Designing a minibinder against an acidic, partly greasy helical face of acyl carrier protein

The target was a bacterial acyl carrier protein, the small protein that carries growing acyl chains during fatty acid synthesis. The site posed a mixed chemical problem. Leu40, Val43, Val47 and Leu62 offered greasy surface, while Asp38, Asp44, Glu50, Asp51, Asp59, Glu60 and Glu63 surrounded it with negative charge. A binder had to cover the first group without leaving the second unanswered. Structures and outcomes alike were computed, with designs ranked by how good their interfaces looked in predicted structures, and nothing was measured in the laboratory.

Target sequence: MQQNAIEATLIRILEEVAGVDRAAISRDRRLREELGVDSLSLVDVAVAAEDALGLALPDEELERARTVGDVIDFIRRATASAEIVSPRPS

The starting binder was an 86-residue helical minibinder, and it served as the first template. Most of its modelled contacts came from helix 4, where Glu69, Leu70, Met73, Arg77, Lys80, Arg81 and Lys84 faced the target. Helix 3 added Arg45 and Ala48.

Starting binder sequence: PEEIYRRLLNILLEDLVLTDDQRNEIVDMIMSAFGSKEEVIRQAREMAKRVMEEVEKRLDDKEKIEKVELQLMKFMRRVKRRVKSQ

This is the structural model for those sequences.
């Protein structure tokens, strides 16, 4: 459930912020070479994702991302860490 | 605004990196020069694009150009974080 929400959020941001066609987005797509997401657009995507998900995304990891899947996996790791810290009982 | 652009360009052409102090200095200058959060972000992006274009014209070393690109990404992220926290 949560995984689909993360992917849906990133896809929306790529479409709205970077102008990427939703149909072209898949995990193995290269951000720069295949989707035309330049370095400043990638910053816009990252800031929007942090805002939408309430996370902090380290610059080092973002700068090393090459594919859409890299970004999804990075966000999932950041989200998983936040859930572990949650004090709520189940 | 032209002085801010020239400062940013000169540092990156000569040193290829911004120190944290230099990045803060330039971000402070932009924040002081423009009256709204939206205008600050728009102007910072325009300056970053101008710097990138000029760097590509003047440097013919791909590795040096890529270093500048990464520094401009870090610069823009600092601007957006500062605007958000203000």
């Amino acid at each position: 459930m949560q995984q689909n929400a993360i992917e849906a959020t990133l896809i929306r941001i790529l479409e709205e912020v970077a102008g990427v066609d939703r149909a072209a987005i898949s995990r193995d797509r290269r951000l720069r070479e295949e989707l035309g997401v330049d370095s400043l657009s990638l910053v816009d995507v990252a800031v929007a994702a942090e805002d939408a998900l309430g996370l902090a995304l380290p610059d080092e990891e973002l700068e090393r991302a090459r594919t859409v899947g890299d970004v999804i996996d990075f966000i999932r790791r950041a989200t998983a860490s936040a859930e572990i810290v949650s004090p709520r009982p189940s | 605004p032209e002085e801010i652009y020239r400062r940013l360009l000169n540092i990156l052409l000569e040193d290829l990196v911004l120190t944290d102090d230099q990045r803060n200095e330039i971000v402070d200058m932009i924040m002081s020069a423009f009256g709204s959060k939206e205008e600050v972000i728009r102007q910072a992006r325009e300056m970053a694009k101008r710097v990138m274009e000029e760097v590509e014209k003047r440097l013919d070393d791909k590795e040096k150009i890529e270093k500048v690109e990464l520094q401009l990404m870090k610069f823009m992220r600092r601007v957006k974080r500062r605007v958000k926290s203000q």

1. The first trial combined p.Met73Thr + p.Lys80Val, both on helix 4, and came out as a predicted loss. In the template, Met73 lay against the target's Ser39, Val43 and Glu63, while Lys80 formed a salt bridge with Asp44 and touched Val47. The variant gave no reliable placement on the target, so its new contacts could not be read. The pair removed a long greasy side chain and a positive charge, which probably hurt, though the shares could not be separated. The template stayed as it was.

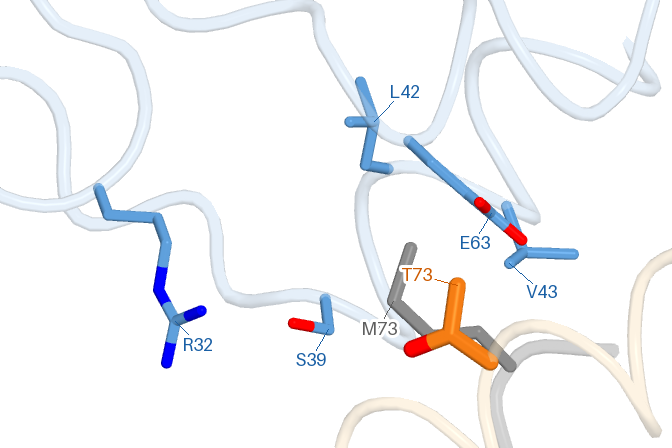
Close-up of p.Met73Thr with the target's Arg32, Ser39, Leu42, Val43 and Glu63; the old side chain is gray, the new one orange and the target's residues blue. The close-ups each come from a single predicted structure, whose polar contacts are dashed; the text goes by what most predictions agree on, which may be fewer bonds.

2. Next came p.Leu70Tyr + p.Leu72Glu, again on helix 4. This was a predicted loss, and the template was kept. Leu70 had rested against the target's Glu63, and Leu72 had made only slight contact with Leu40. No trustworthy pose emerged for the variant. A new negative charge at position 72 was likely unwelcome beside so acidic a target, but the tyrosine may have contributed too.

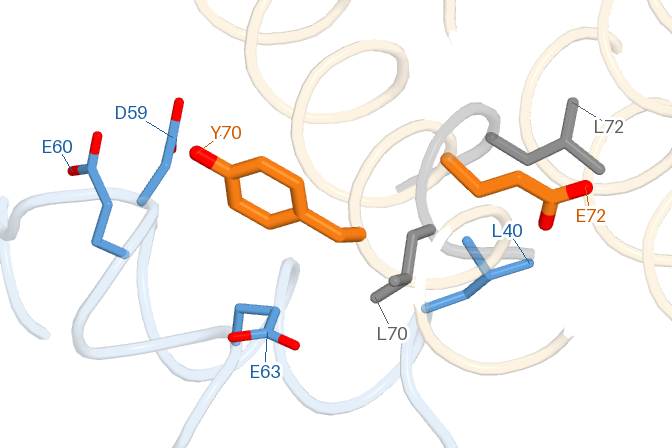
Close-up of p.Leu70Tyr and p.Leu72Glu with the target's Leu40, Asp59, Glu60 and Glu63.

3. With p.Lys74Ile + p.Arg77Glu there was a large predicted loss, and the template did not change. Lys74 had only grazed the target's Glu63. Arg77 had done much more, with salt bridges to Glu50 and Asp59 and a hydrogen bond to the backbone of Leu57. The model could not place the variant with confidence. Glutamate at 77 put a negative charge where the target was already negative, the likeliest source of the trouble, although the loss of Lys74's charge came with it.

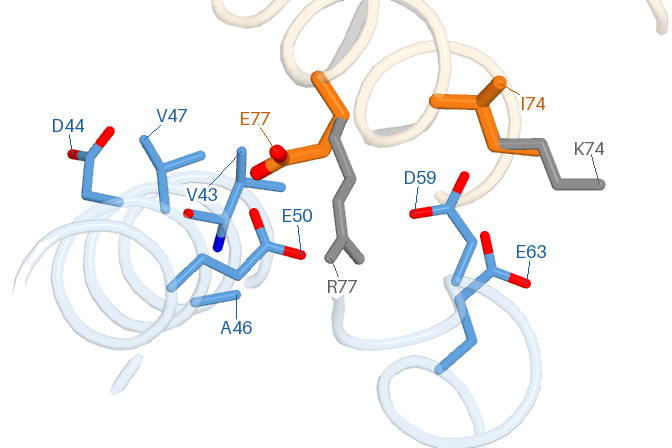
Close-up of p.Arg77Glu and p.Lys74Ile, with the variant laid onto the earlier design's pose, and the target's Val43, Asp44, Ala46, Val47, Glu50, Asp59 and Glu63.

4. A single substitution on helix 3, p.Arg45Tyr, gave a predicted loss and was not carried forward. Arg45 had formed a salt bridge with the target's Asp44. Tyrosine has no positive charge to replace it, which plausibly explains the result, but the variant's own contacts were too uncertain to interpret.

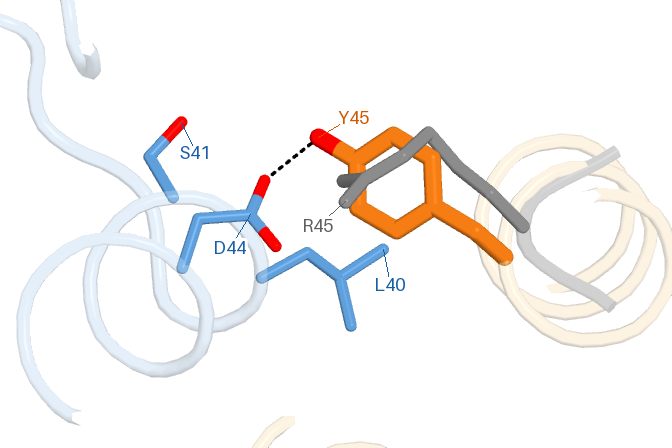
Close-up of p.Arg45Tyr with the target's Leu40, Ser41 and Asp44.

5. The pair p.Ser32Pro + p.Glu66Ala, in a loop and on helix 4, brought a predicted gain and became the new template. Neither position held a steady contact with the target before or after. Elsewhere, Met73 now also met Asp59, and Lys80 lay against Asp44 as well. The contacts did not show how the two substitutions produced this, or which one mattered.

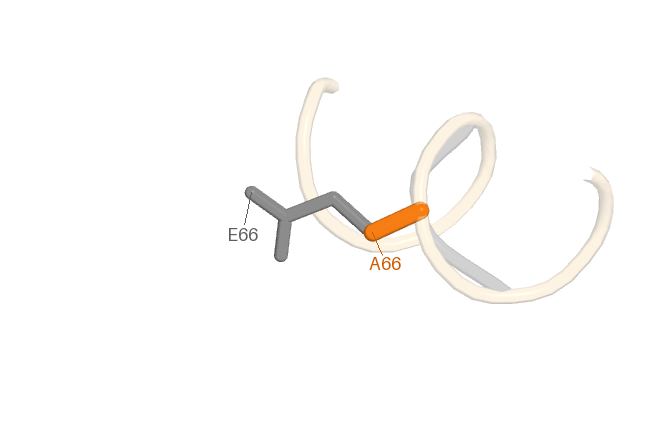
Close-up of p.Glu66Ala, with the old binder laid onto the new pose and no target residue close enough to be drawn.

6. On that template, p.Glu69Gln + p.Leu70Val produced a large predicted loss, so neither was kept. Glu69 had hydrogen-bonded to the target's Ser39 while sitting near the like-charged Glu63; Gln69 made only faint contact with Arg32 and Ser39. Val70 touched Glu63 in place of Asp59 and Glu60. Lys74 also lost its salt bridge with Glu60. Valine is smaller than leucine and may have filled the site less well, but the pair did not isolate that effect.

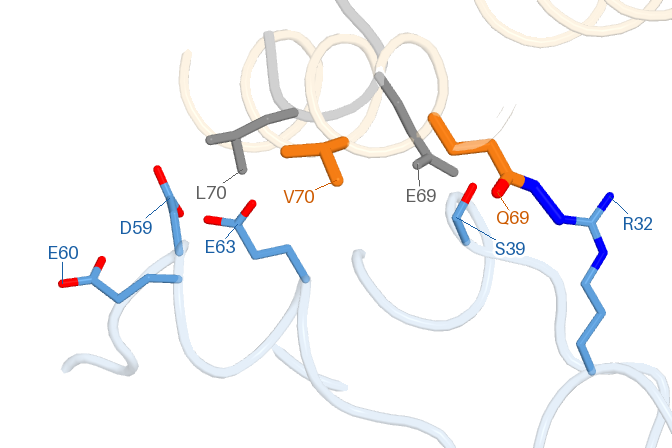
Close-up of p.Glu69Gln and p.Leu70Val with the target's Arg32, Ser39, Asp59, Glu60 and Glu63.

7. Another pair, p.Ala48Asp + p.Arg81Ala, was a predicted loss, and the template stood. Asp48 still reached the target's Leu40, as Ala48 had done lightly. Ala81, however, touched nothing steadily, whereas Arg81 had formed a salt bridge with Glu50. Both substitutions made the binder less positive, which probably suited this acidic face poorly.

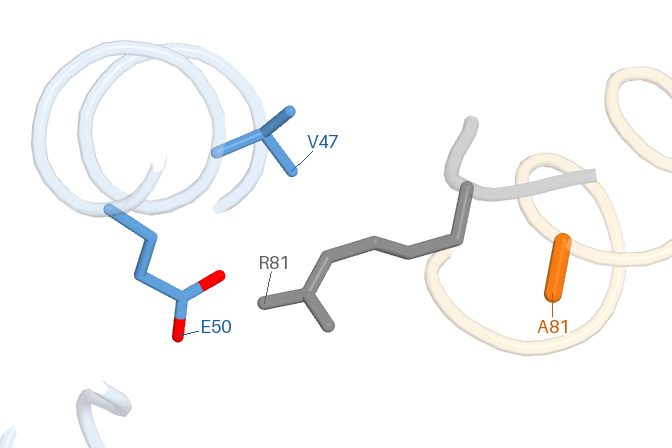
Close-up of p.Arg81Ala with the target's Val47 and Glu50.

8. Then p.Glu56Gln + p.Lys80Leu gave a predicted gain, and both went into the template. Position 56, on helix 3, had no steady target contact either way. At position 80, the lysine's salt bridge with Asp44 disappeared, but Leu80 lay against Val43, Asp44 and Val47. Greasy contact with the two valines may have outweighed the lost charge, although Gln56 could also have played a part.

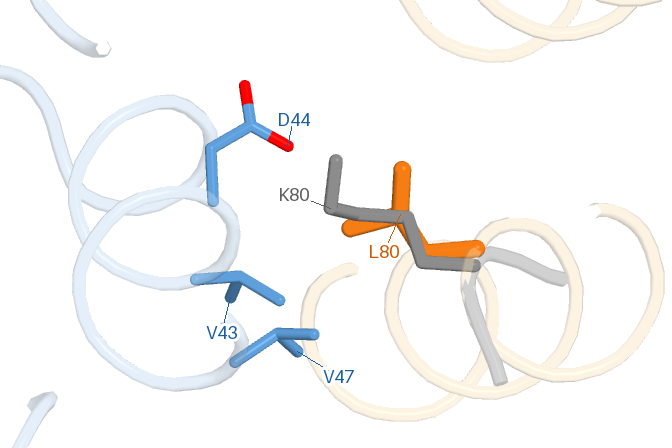
Close-up of p.Lys80Leu with the target's Val43, Asp44 and Val47.

9. The combination p.Glu69Asp + p.Leu70Phe was a predicted loss and was dropped. Asp69 kept the salt bridge with the target's Arg32 and the hydrogen bond to Ser39, but no longer rested against Ser39 or Glu63. Phe70 met Asp59 and Glu63, where Leu70 had met Asp59 and Glu60. Met73 lost contact with Asp59 and Glu63, and Lys74 lost its salt bridge with Glu60. The larger aromatic ring may have disturbed these neighbors, though the shorter acid changed alongside it.

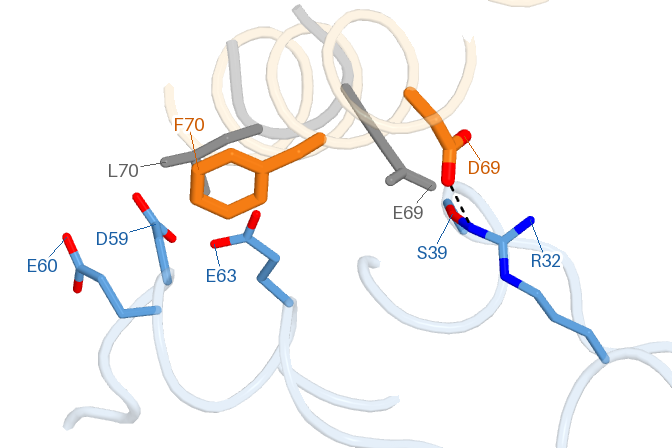
Close-up of p.Glu69Asp and p.Leu70Phe with the target's Arg32, Ser39, Asp59, Glu60 and Glu63.

10. Tested alone, p.Met76His on helix 4 yielded a predicted gain and entered the template. Met76 had scarcely met the target's Leu40 and Val43. His76 lay firmly against both and added a hydrogen bond to Asp44, while Arg45 gained contact with Leu40 and a hydrogen bond to Ser41. Histidine is both aromatic and polar, which likely suited a spot where greasy and acidic residues sit together.

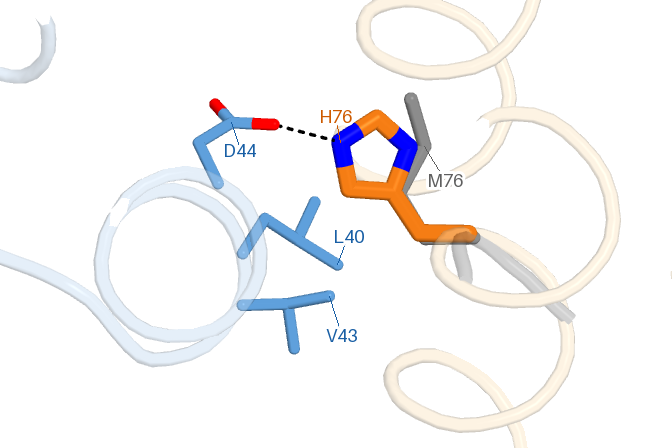
Close-up of p.Met76His with the target's Leu40, Val43 and Asp44.

11. When p.Glu69Gln + p.Leu80Gln were tried together, the outcome was a predicted loss, and the template was retained. Gln69 gave up the salt bridge with the target's Arg32 but formed a hydrogen bond to Glu63. Gln80 hydrogen-bonded to Asp44 and still touched Val47, but lost Val43. A polar side chain at 80 was probably a poorer match for the valines, although the data could not assign the loss to either substitution.

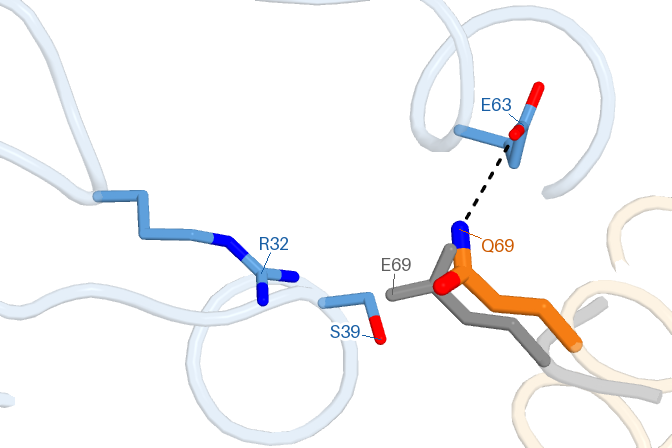
Close-up of p.Glu69Gln with the target's Arg32, Ser39 and Glu63.

12. A large predicted loss followed p.Arg45Ile + p.Leu72Phe, which left the template unchanged. By this stage Arg45 had salt bridges with the target's Asp38 and Asp44, a hydrogen bond to Ser41 and contact with Leu40. Ile45 kept only a light touch on Leu40. At 72, both side chains merely grazed Leu40. The missing positive charge at 45 was the likelier cause, without being proven by this pair.

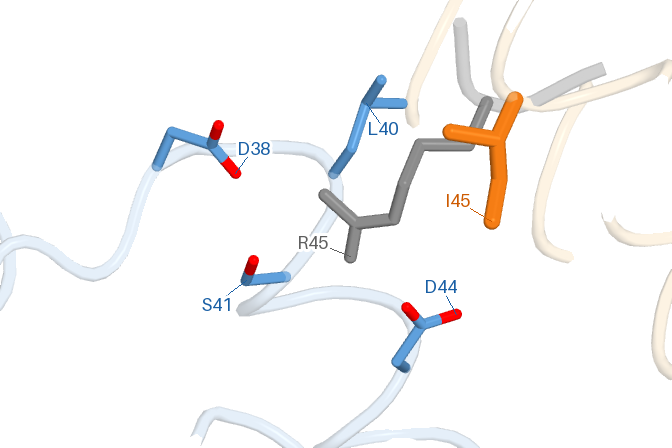
Close-up of p.Arg45Ile with the target's Asp38, Leu40, Ser41 and Asp44.

13. For p.Leu72Val + p.Leu80Phe, the result was a large predicted loss, and neither was adopted. Phe80 met the same two valines, Val43 and Val47, as Leu80 had, and Val72 still only brushed Leu40. Around them, Met73 lost Asp59, Arg77 lost Val47, and Arg81 lost its salt bridge with Asp51. Perhaps the bulkier Phe80 disturbed the neighboring contacts, but Val72 could not be ruled out.

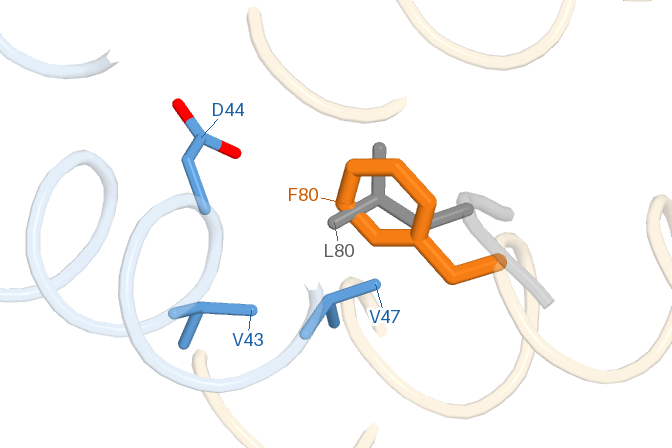
Close-up of p.Leu80Phe with the target's Val43, Asp44 and Val47.

14. On helix 3, p.Ala48Leu alone made essentially no predicted difference, so the template was kept. Both alanine and leucine rested against the target's Leu40. The extra greasy bulk apparently reached nothing new.

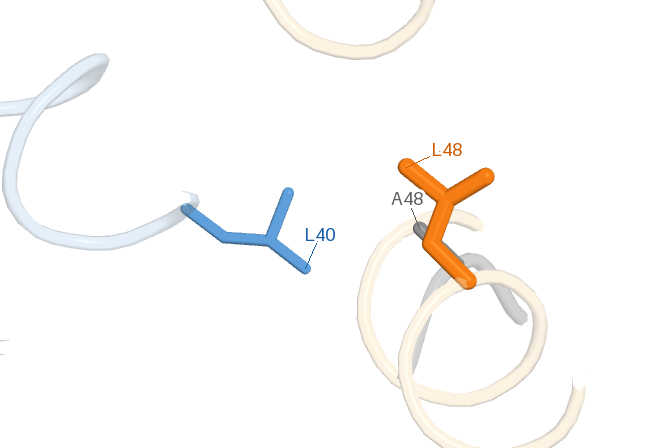
Close-up of p.Ala48Leu with the target's Leu40.

15. The double substitution p.Met73Arg + p.Arg81Tyr led to a large predicted loss and went no further. Met73 had spanned the target's Ser39, Val43, Asp59, Leu62 and Glu63. Arg73 gained a salt bridge with Glu63 but lost Asp59 and Leu62. Tyr81 touched Val47 and hydrogen-bonded to Glu50, in place of salt bridges with Glu50 and Asp51. One new charge pair apparently did not repay the combined losses.

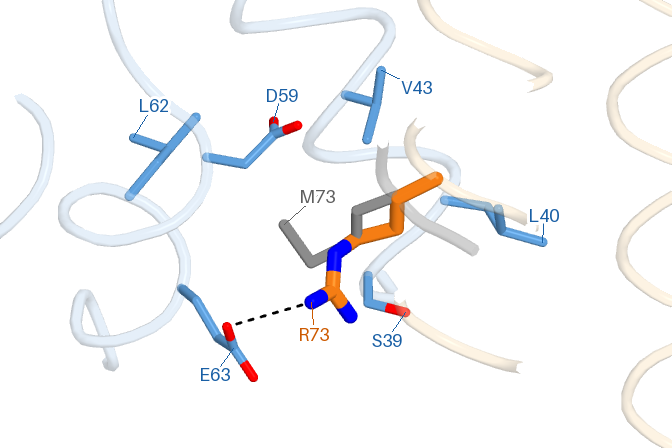
Close-up of p.Met73Arg with the target's Ser39, Leu40, Val43, Asp59, Leu62 and Glu63.

16. With p.Ala48Ser + p.Leu70Ile, the prediction was nearly level, and the template remained in place. Ser48 held the contact with the target's Leu40. Ile70 kept Glu60 and exchanged Asp59 for Glu63, while Arg77 lost its packing against Val47 and Asp59. Isoleucine is close to leucine in size and greasiness, which may be why so little changed.

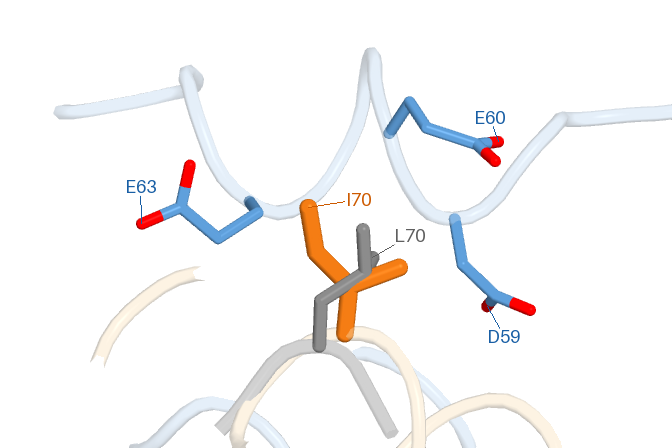
Close-up of p.Leu70Ile with the target's Asp59, Glu60 and Glu63.

17. Two charge reversals, p.Arg77Glu + p.Arg81Asp, caused a large predicted loss and were rejected. Arg77 had bridged the target's Glu50 and Asp59 and bonded to the backbone of Leu57; Glu77 instead sat near those two acids with the same charge. Asp81 made no steady contact, where Arg81 had bridged Glu50 and Asp51. Repulsion between like charges was the probable reason.

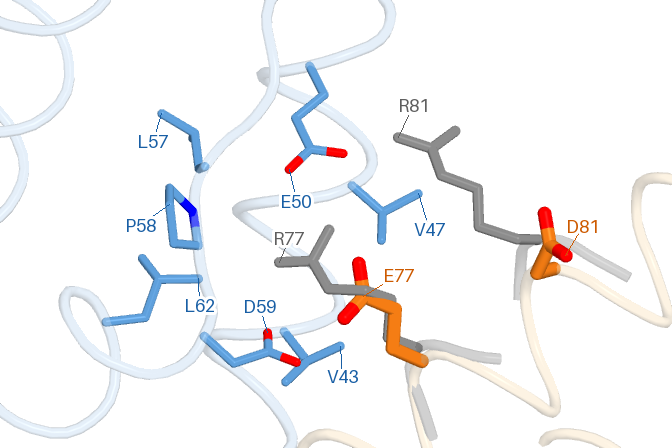
Close-up of p.Arg77Glu and p.Arg81Asp with the target's Val43, Val47, Glu50, Leu57, Pro58, Asp59 and Leu62.

18. Finally, p.Glu3Tyr + p.Glu69Gln was a predicted gain, and both were carried forward. Position 3, on helix 1, had no steady target contact before or after. Gln69 lost the salt bridge with the target's Arg32 and the hydrogen bond to Ser39, but still lay against Ser39 and formed a hydrogen bond to Glu63. Removing a negative charge beside Glu63 may have helped, though Tyr3 was not tested separately.

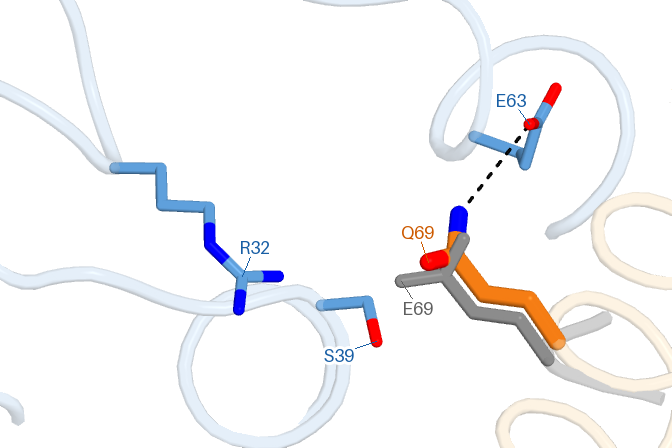
Close-up of p.Glu69Gln with the target's Arg32, Ser39 and Glu63.

The template after trial 18 was the overall best, and it was predicted to be far better than the starting binder. It carried p.Glu3Tyr + p.Ser32Pro + p.Glu56Gln + p.Glu66Ala + p.Glu69Gln + p.Met76His + p.Lys80Leu.

Final binder sequence: PEYIYRRLLNILLEDLVLTDDQRNEIVDMIMPAFGSKEEVIRQAREMAKRVMEEVQKRLDDKEKIAKVQLQLMKFHRRVLRRVKSQ

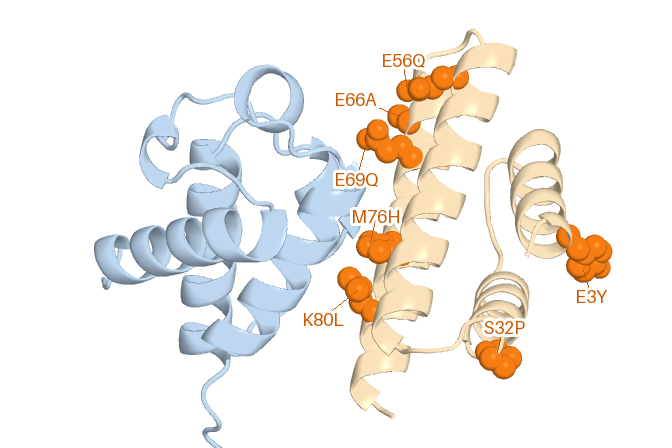
The whole final complex, with the target pale blue, the binder pale orange and the side chains that differ from the start as orange spheres.

What did this target want from a binder? The predictions favored positive charge facing its acids. Arg45 was the clearest case, since replacing it alone was a predicted loss. Arg77 and Arg81 probably belonged with it, although their replacements were always tested in pairs. The predictions gave no support to acidic side chains at 77 or 81.

Between those charges, the predictions favored side chains matched to the greasy patch. Met73 covered a broad area, and both pairs that replaced it lost. Leucine at 80 was in a winning pair, while valine, glutamine and phenylalanine there were all in losing ones, so medium greasy bulk seemed to fit best. At 70, leucine was the safe choice and isoleucine looked tolerable; tyrosine, valine and phenylalanine appeared only in losing pairs. Histidine at 76 had the cleanest support of any gain, because it was tested alone.

Some positions were less decisive. Position 48 accepted alanine or leucine equally, and serine did no evident harm. Glutamine at 69 lost in two pairs and won in a third, so its value seemed to depend on its partners. Several changes away from the interface also accompanied gains that the contacts could not explain. Whether any of these designs truly binds remains unknown.